Client: The site on this DUF2726 domain-containing protein from Enterobacteriaceae mixes leucines and a tyrosine with acidic and basic side chains. How can a minibinder cover the greasy parts while accommodating the charges?

The target sequence is: MDTKLRQLMSDEELEFFSHLTRLCPEGMIPLARIKLTEFVFPLAEYGTDLFYHDFKELNKLTVPFLIYSFKKKKPVCVIYYLKDNKVGFNDSLESWLENCQISLFKIESPKDLYLNEDFLSVLEGE

The starting binder, 71 residues long, is: LERFIELILDDEDDERRIKRLTRIIVRVLRRRAREGGGETAKEYYNEFFDILNNEDFDAESLARFLQRLLQ

Predicted starting complex, target first:
């Protein structure tokens, strides 16, 4: 089987990611393209029909960007870069993340990231 | 204060210099926004972002901007 390299992020996404990298303090790191079920599970009891139904719904999503905290051992926020709406968004995502104390930010441009006090406050959260 | 900027610029790691200066600038701009109002802070954020979008930007460009902010 012959293979070739595929660019993981567009040039625009790479630029956005570089801003996240610059803004992160020691002890936090941005990550890209993380499947939601890597860090969010249904509350329903494992092994029940409800668990598998809810898991199937969560398993449809990959979040484009998140900030991980090594101290808290979890993501502290998820960031959607709204340049392209094809990134698999679900209207319930904000509430699912809120149940896990994970903030959701929707950012239209890299400049808006630097103006978002709530986002910048999450990065100072110690 | 200027001594602290000089210590940051002495670091051989360009990415670390830029990250440290970016973090300090953002902290200073947030403080000024709380003290002086959002419109003045917004103008400084615009200038800062213009520096970051310049393909020739470097740690020294950020350091000069920070020095102006601290005056």
């Amino acid at each position: 089987m012959d293979t070739k390299l595929r660019q993981l992020m567009s040039d625009e996404e790479l630029e956005f990611f570089s801003h996240l990298t610059r803004l992160c303090p020691e002890g936090m790191i941005p990550l890209a393209r993380i499947k939601l079920t890597e860090f969010v599970f249904p509350l329903a009891e494992y092994g029940t029909d409800l668990f598998y139904h809810d898991f199937k719904e969560l398993n449809k999503l990959t979040v484009p960007f998140l900030i991980y905290s090594f101290k808290k051992k979890k993501p502290v926020c998820v960031i959607y870069y709204l340049k392209d709406n094809k990134v698999g968004f679900n209207d319930s995502l904000e509430s699912w993340l809120e149940n896990c104390q994970i903030s959701l930010f929707k950012i239209e441009s890299p400049k808006d990231l630097y103006l978002n006090e709530d986002f910048l406050s999450v990065l100072e959260g110690e | 204060l200027e001594r602290f900027i000089e210590l940051i610029l002495d670091d051989e790691d360009d990415e670390r210099r830029i990250k440290r200066l970016t973090r300090i600038i953002v902290r200073v701009l947030r403080r000024r926004a709380r003290e002086g109002g959002g419109e003045t802070a917004k103008e400084y954020y615009n200038e800062f972002f213009d520096i970051l979008n310049n393909e020739d930007f470097d740690a020294e460009s950020l350091a000069r901007f920070l020095q102006r902010l601290l005056q």

Consultant: It approaches mainly with its second and third helices. Every structure and binding effect discussed here is a computed prediction, not a measurement.

Client: With that binder as the parent sequence, what does K19E+F48Y+N53M do?

Consultant: Binder Lys19 lies against target Arg22 and hydrogen-bonds to the Cys24 backbone. Binder Phe48 rests on target Tyr114, while Asn53 grazes target Glu15. Predicted affinity falls, and the variant has no reliable placement, so no single edit can be blamed.

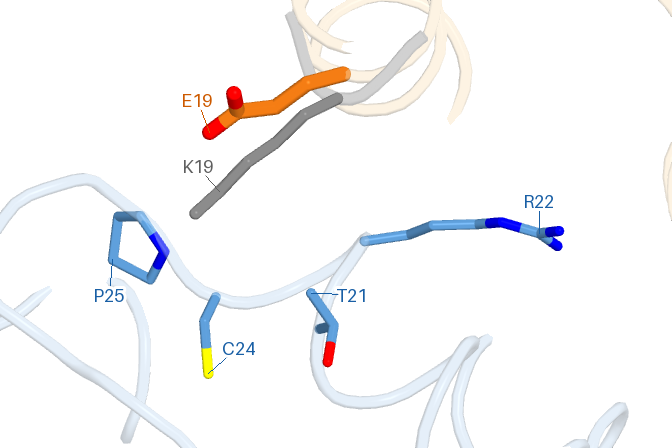
K19E near target Thr21, Arg22, Cys24 and Pro25, with the old side chain gray, the new one orange and target residues blue. Only one of the repeated predictions is pictured each time, with dashes for its possible hydrogen bonds; only those that persist from model to model count as bonds in the text.

Client: How about R30E+F48L+F57Y?

Consultant: Binder Arg30, in helix 2, forms salt bridges with target Glu117 and Glu124, hydrogen-bonds to Ser121 and leans on Leu120. Binder Phe48 meets target Tyr114, and the loop residue Phe57 meets target Arg22. Predicted binding is reduced, with the docking uncertain. Placing an acid among acids is a plausible cause, though the edits are not separated.

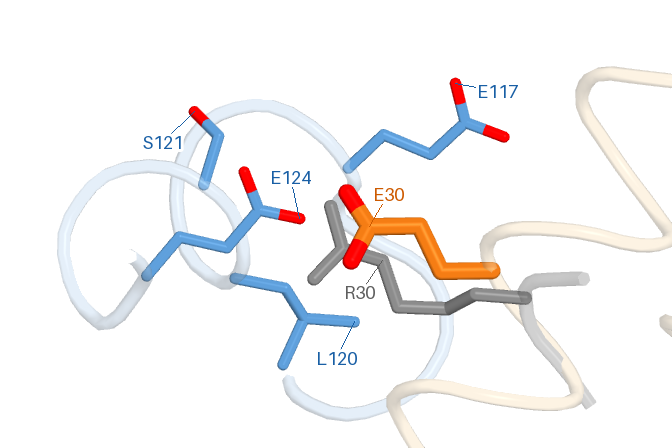
R30E beside target Glu117, Leu120, Ser121 and Glu124.

Client: And T40D?

Consultant: Binder Thr40, in helix 3, has no lasting target contact. Predicted binding is essentially unchanged. The aspartate also makes none, which probably explains the indifference, although binder Phe49 loses touch with target His19. The edit is not kept.

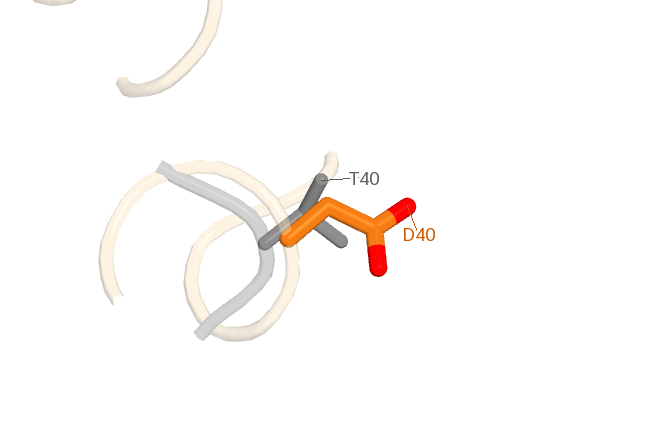
T40D, with no target residue near enough to draw.

Client: What happens with I18H+L52S+F57L?

Consultant: Binder Ile18 brushes target Arg22, Leu52 sits against target Tyr114, and Phe57 covers target Arg22. Predicted affinity falls. No dependable complex emerges; reduced nonpolar cover is one possible reason.

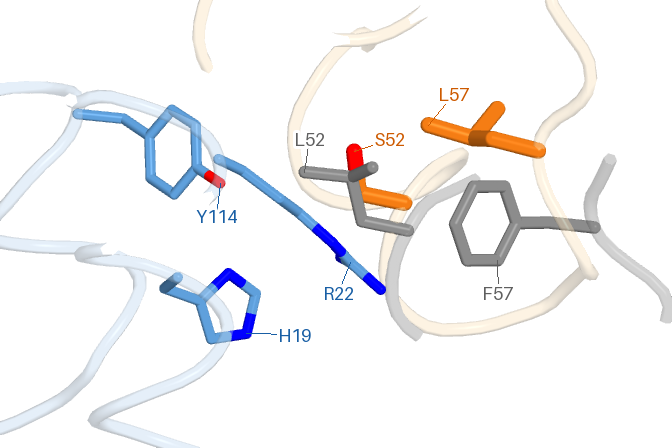
L52S and F57L near target His19, Arg22 and Tyr114.

Client: What about R30Y alone?

Consultant: This replaces the binder arginine bridging target Glu117 and Glu124. Predicted binding is reduced, and the binder's position becomes uncertain. Tyrosine can pack and hydrogen-bond but is neutral, so the acidic patch likely favors a positive charge.

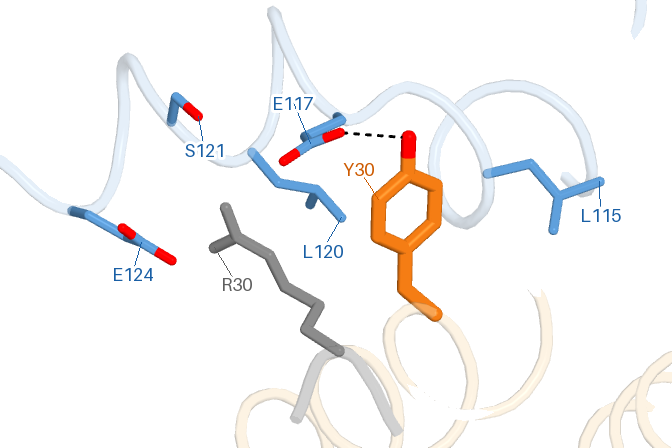
R30Y among target Leu115, Glu117, Leu120, Ser121 and Glu124.

Client: What comes of L7E+Y45L+L52Q?

Consultant: Binder Leu7, in helix 1, has no regular target partner. In helix 3, Tyr45 contacts target Tyr114 and Leu115, and Leu52 contacts target Tyr114. Predicted affinity rises, making this variant the parent sequence. Binder Glu7 stays out of contact, Leu45 keeps the tyrosine's partners, and Gln52 hydrogen-bonds to target Arg22, while binder Arg30 loses its bond to target Ser121. The new hydrogen bond or leucine's fit may help, but neither is isolated.

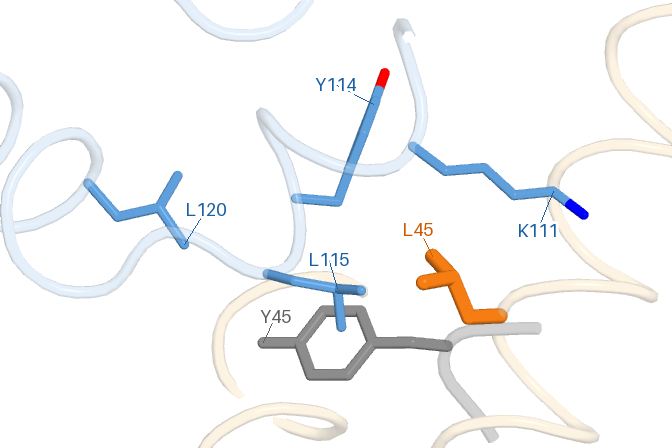
Y45L near target Lys111, Tyr114, Leu115 and Leu120.

Client: How does R30M+L45I+F49Y compare?

Consultant: Binder Arg30 pairs with the target glutamates, Leu45 touches target Tyr114 and Leu115, and Phe49 nestles among target His19, Pro110, Lys111 and Tyr114. Here predicted affinity falls. Binder Ile45 and Tyr49 retain those partners, but Met30 keeps only target Leu120. Target Tyr114 also trades binder Val26 for Gln52. The missing salt bridges are the likeliest cause, consistent with R30Y.

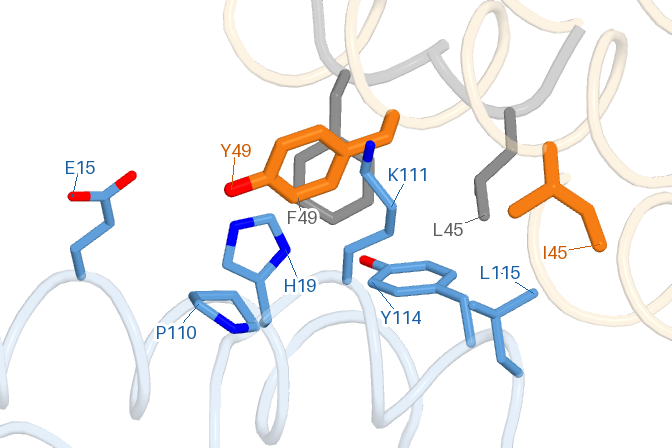
F49Y and L45I near target His19, Pro110, Lys111, Tyr114 and Leu115.

Client: And R23M?

Consultant: Binder Arg23, in helix 2, lies along target Pro25. Predicted binding is reduced. Methionine contacts target Leu23 instead, suggesting that a nonpolar chain cannot replace arginine's reach and polar tip beside this loop.

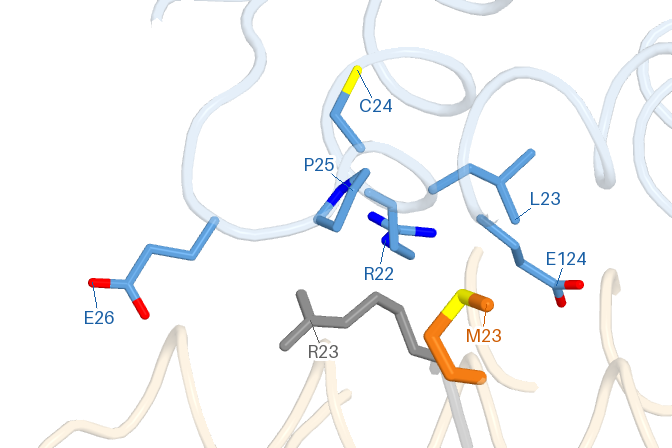
R23M near target Leu23, Cys24, Pro25, Glu26 and Glu124.

Client: What does R23K+R30Q+F49D do?

Consultant: It alters the binder arginine on target Pro25, the arginine between the target glutamates, and the phenylalanine beside target Pro110 and Tyr114. Predicted affinity falls sharply, with no trustworthy arrangement. Removing the charge at binder position 30 and putting an acid into an aromatic contact could both contribute.

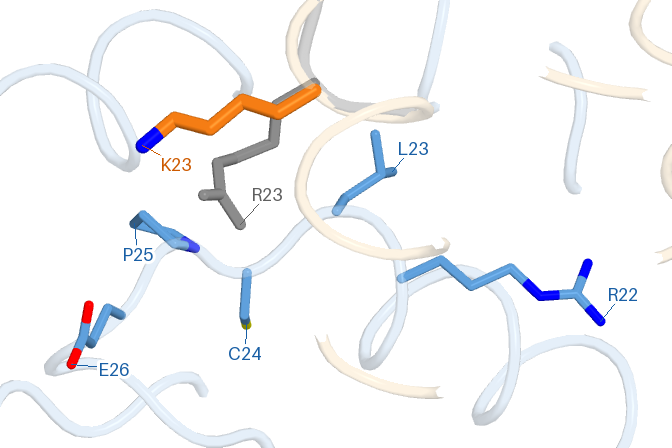
R23K near target Leu23, Cys24, Pro25 and Glu26, with the variant overlaid on the parent's pose.

Client: How about L1G+E6Q+N46D?

Consultant: Binder Leu1 and Glu6 make no persistent target contact, while Asn46, in helix 3, hydrogen-bonds to target Lys111. Predicted binding is improved, and all three edits enter the parent sequence. Binder Asp46 now forms a salt bridge with that lysine. Gly1 and Gln6 remain off the interface, so charge pairing is the natural explanation, though it is not tested alone.

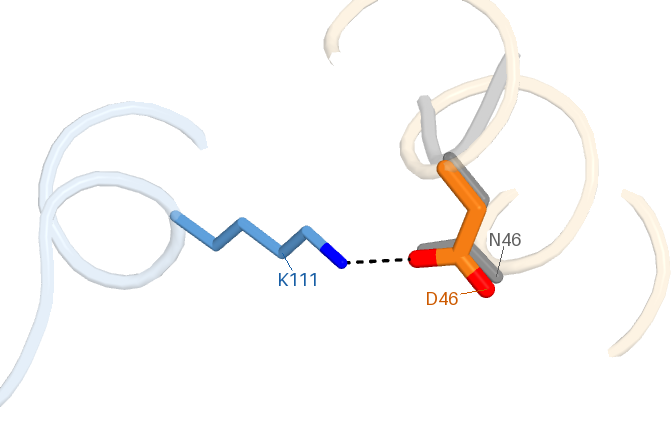
N46D beside target Lys111.

Client: And F48Q?

Consultant: Binder Phe48 sets its ring against target Tyr114. The edit brings a large drop in predicted affinity and leaves the binding geometry unresolved. An amide probably cannot replace the broad nonpolar surface, which may also support the binder's fold.

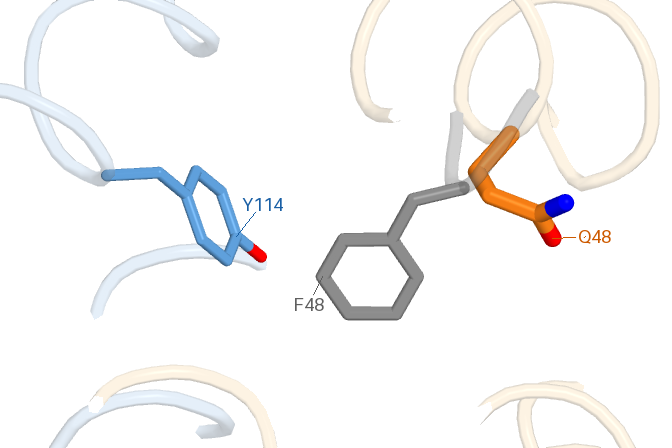
F48Q beside target Tyr114.

Client: What about K19L+V26I+R30Q?

Consultant: In helix 2, binder Lys19 now lies against target Thr21 and Arg22, Val26 fits against target Tyr114 and Leu120, and Arg30 holds its salt bridges. Predicted binding is greatly reduced, without a credible placement. Losing the arginine again is suspect, but the other edits may add to the cost.

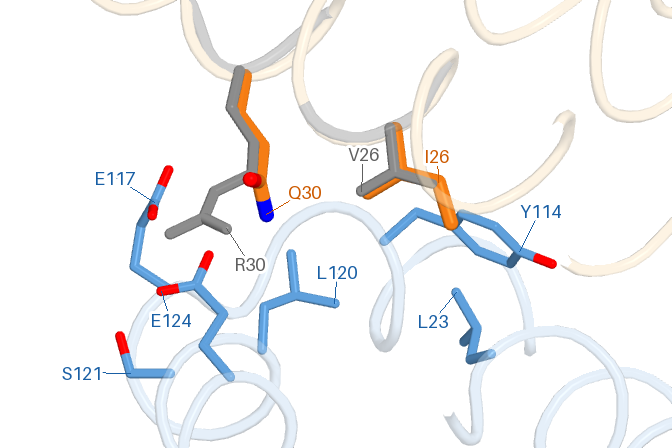
R30Q and V26I near target Tyr114, Glu117, Leu120 and Glu124, with the variant superimposed on the parent's pose.

Client: What is the effect of E15M?

Consultant: Binder Glu15, early in helix 2, only skims target Thr21. Predicted affinity rises, and the parent sequence takes on the edit. Methionine makes no consistent target contact in this variant, so the contacts do not explain the gain.

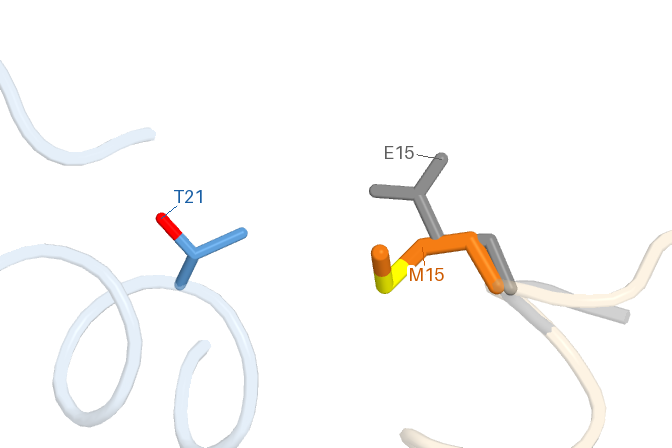
E15M near target Thr21.

Client: And I18M+V26N+R30K?

Consultant: Binder Ile18 now rests on target Arg22, Val26 on target Tyr114 and Leu120, and Arg30 spans target Glu117 and Glu124. Predicted affinity falls steeply. Binder Met18 loses its contact, Asn26 loses target Leu120, and the shorter Lys30 pairs with target Glu117 but not Glu124. Binder Leu45 also leaves target Tyr114. New contacts from binder Met15 to target Thr21, and from Gln52 to target His19 and Tyr114, apparently cannot offset these losses.

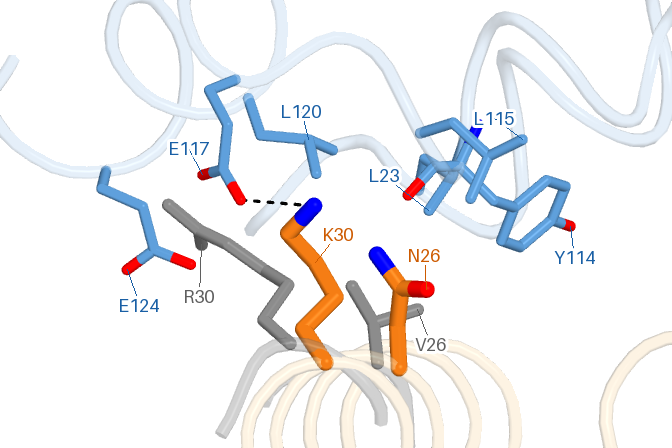
R30K and V26N near target Tyr114, Glu117, Leu120 and Glu124.

Client: What does I18E do alone?

Consultant: It puts an acid where the binder's isoleucine contacts target Arg22. Predicted binding is strongly reduced. No salt bridge forms, and binder Lys19 and Thr22 also lose that arginine, with Lys19 leaving target Thr21 too. Binder Gln52 gains contact with target Arg22 and a hydrogen bond to Tyr114. Isoleucine likely seats this end of the helix against the arginine, a role that opposite charge does not fill.

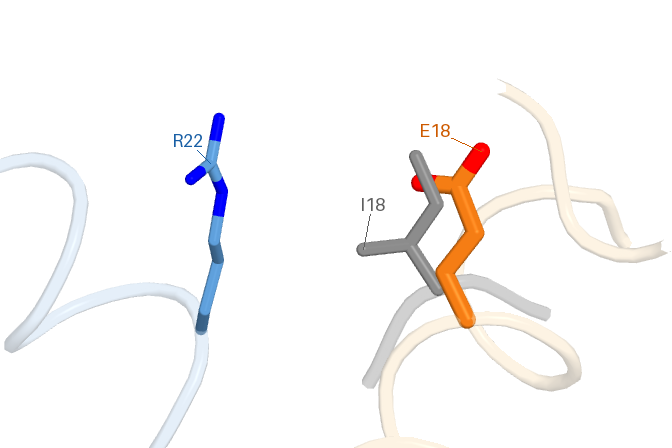
I18E near target Arg22.

Client: How does K19A+R23A+K42R fare?

Consultant: Binder Lys19 touches target Thr21 and Arg22, Arg23 touches target Pro25, and Lys42 has no stable target partner. There is a large fall in predicted affinity, and no clear docking mode. The alanines are probably too short to maintain those contacts, though individual effects are unknown.

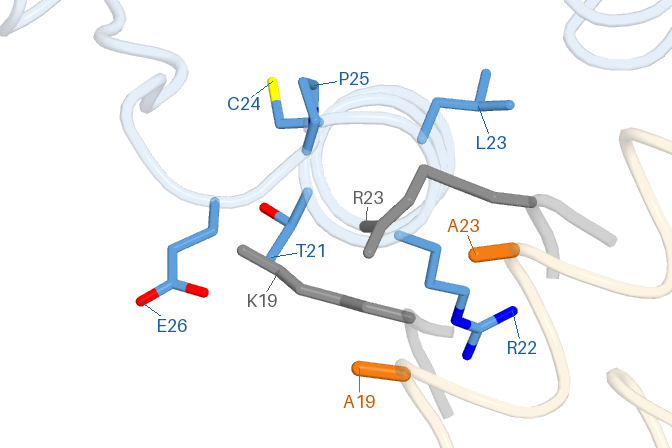
K19A and R23A near target Thr21, Arg22, Leu23, Cys24 and Pro25.

Client: And K19Q?

Consultant: This changes the binder lysine lying against target Thr21 and Arg22. Predicted binding is improved, so the edit is kept. Glutamine stays against target Arg22 and hydrogen-bonds to the Thr21 backbone, while binder Gln52 gains a hydrogen bond to target Tyr114. A neutral amide plausibly avoids repelling the arginine while offering a hydrogen-bond donor, which leucine, alanine and charged glutamate side chains lack.

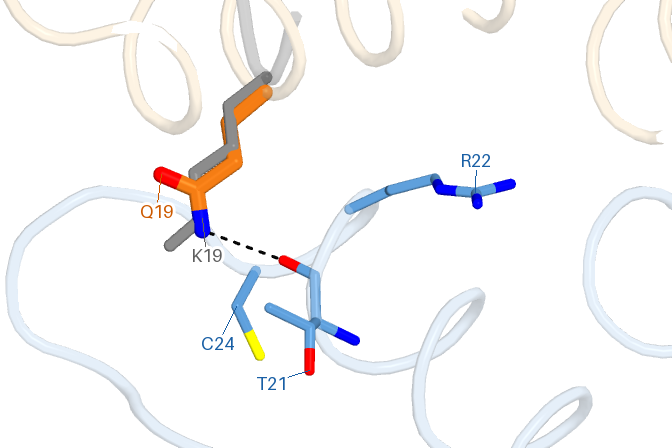
K19Q near target Thr21, Arg22 and Cys24.

Client: Which design is best overall?

Consultant: That variant, carrying L1G+E6Q+L7E+E15M+K19Q+Y45L+N46D+L52Q. Its predicted binding is greatly improved over the start, and its interface is modelled with confidence.

Its sequence is: GERFIQEILDDEDDMRRIQRLTRIIVRVLRRRAREGGGETAKEYLDEFFDIQNNEDFDAESLARFLQRLLQ

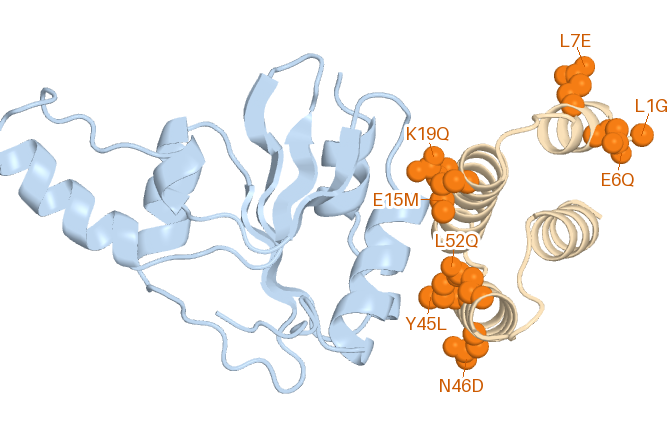
The whole final complex, with the target pale blue, the binder pale orange and side chains differing from the start as orange spheres.

Client: So what does this target want from a binder?

Consultant: The predictions favor nonpolar cover around target Tyr114, supplied by binder Val26, Leu45, Phe48 and Phe49. The clearest evidence is for Phe48, since the others change only alongside further edits. Around that patch they favor matched charges: binder Arg30 for target Glu117 and Glu124 and, less certainly, Asp46 for target Lys111.

Target Arg22 is best served by packing and neutral polar groups, from binder Ile18, Gln19, Thr22, Gln52 and Phe57. Binder Arg23 suits the neighboring stretch, contacting target Pro25 and hydrogen-bonding to the Leu23 backbone. Binder Met15 is favored and touches target Thr21 in the final model, though its benefit remains unexplained.

On the binder, the predictions argue against replacing Arg30, exchanging Arg23 for methionine, swapping the Phe48 ring for a polar amide, or putting an acid at position 18 merely because a target arginine is nearby.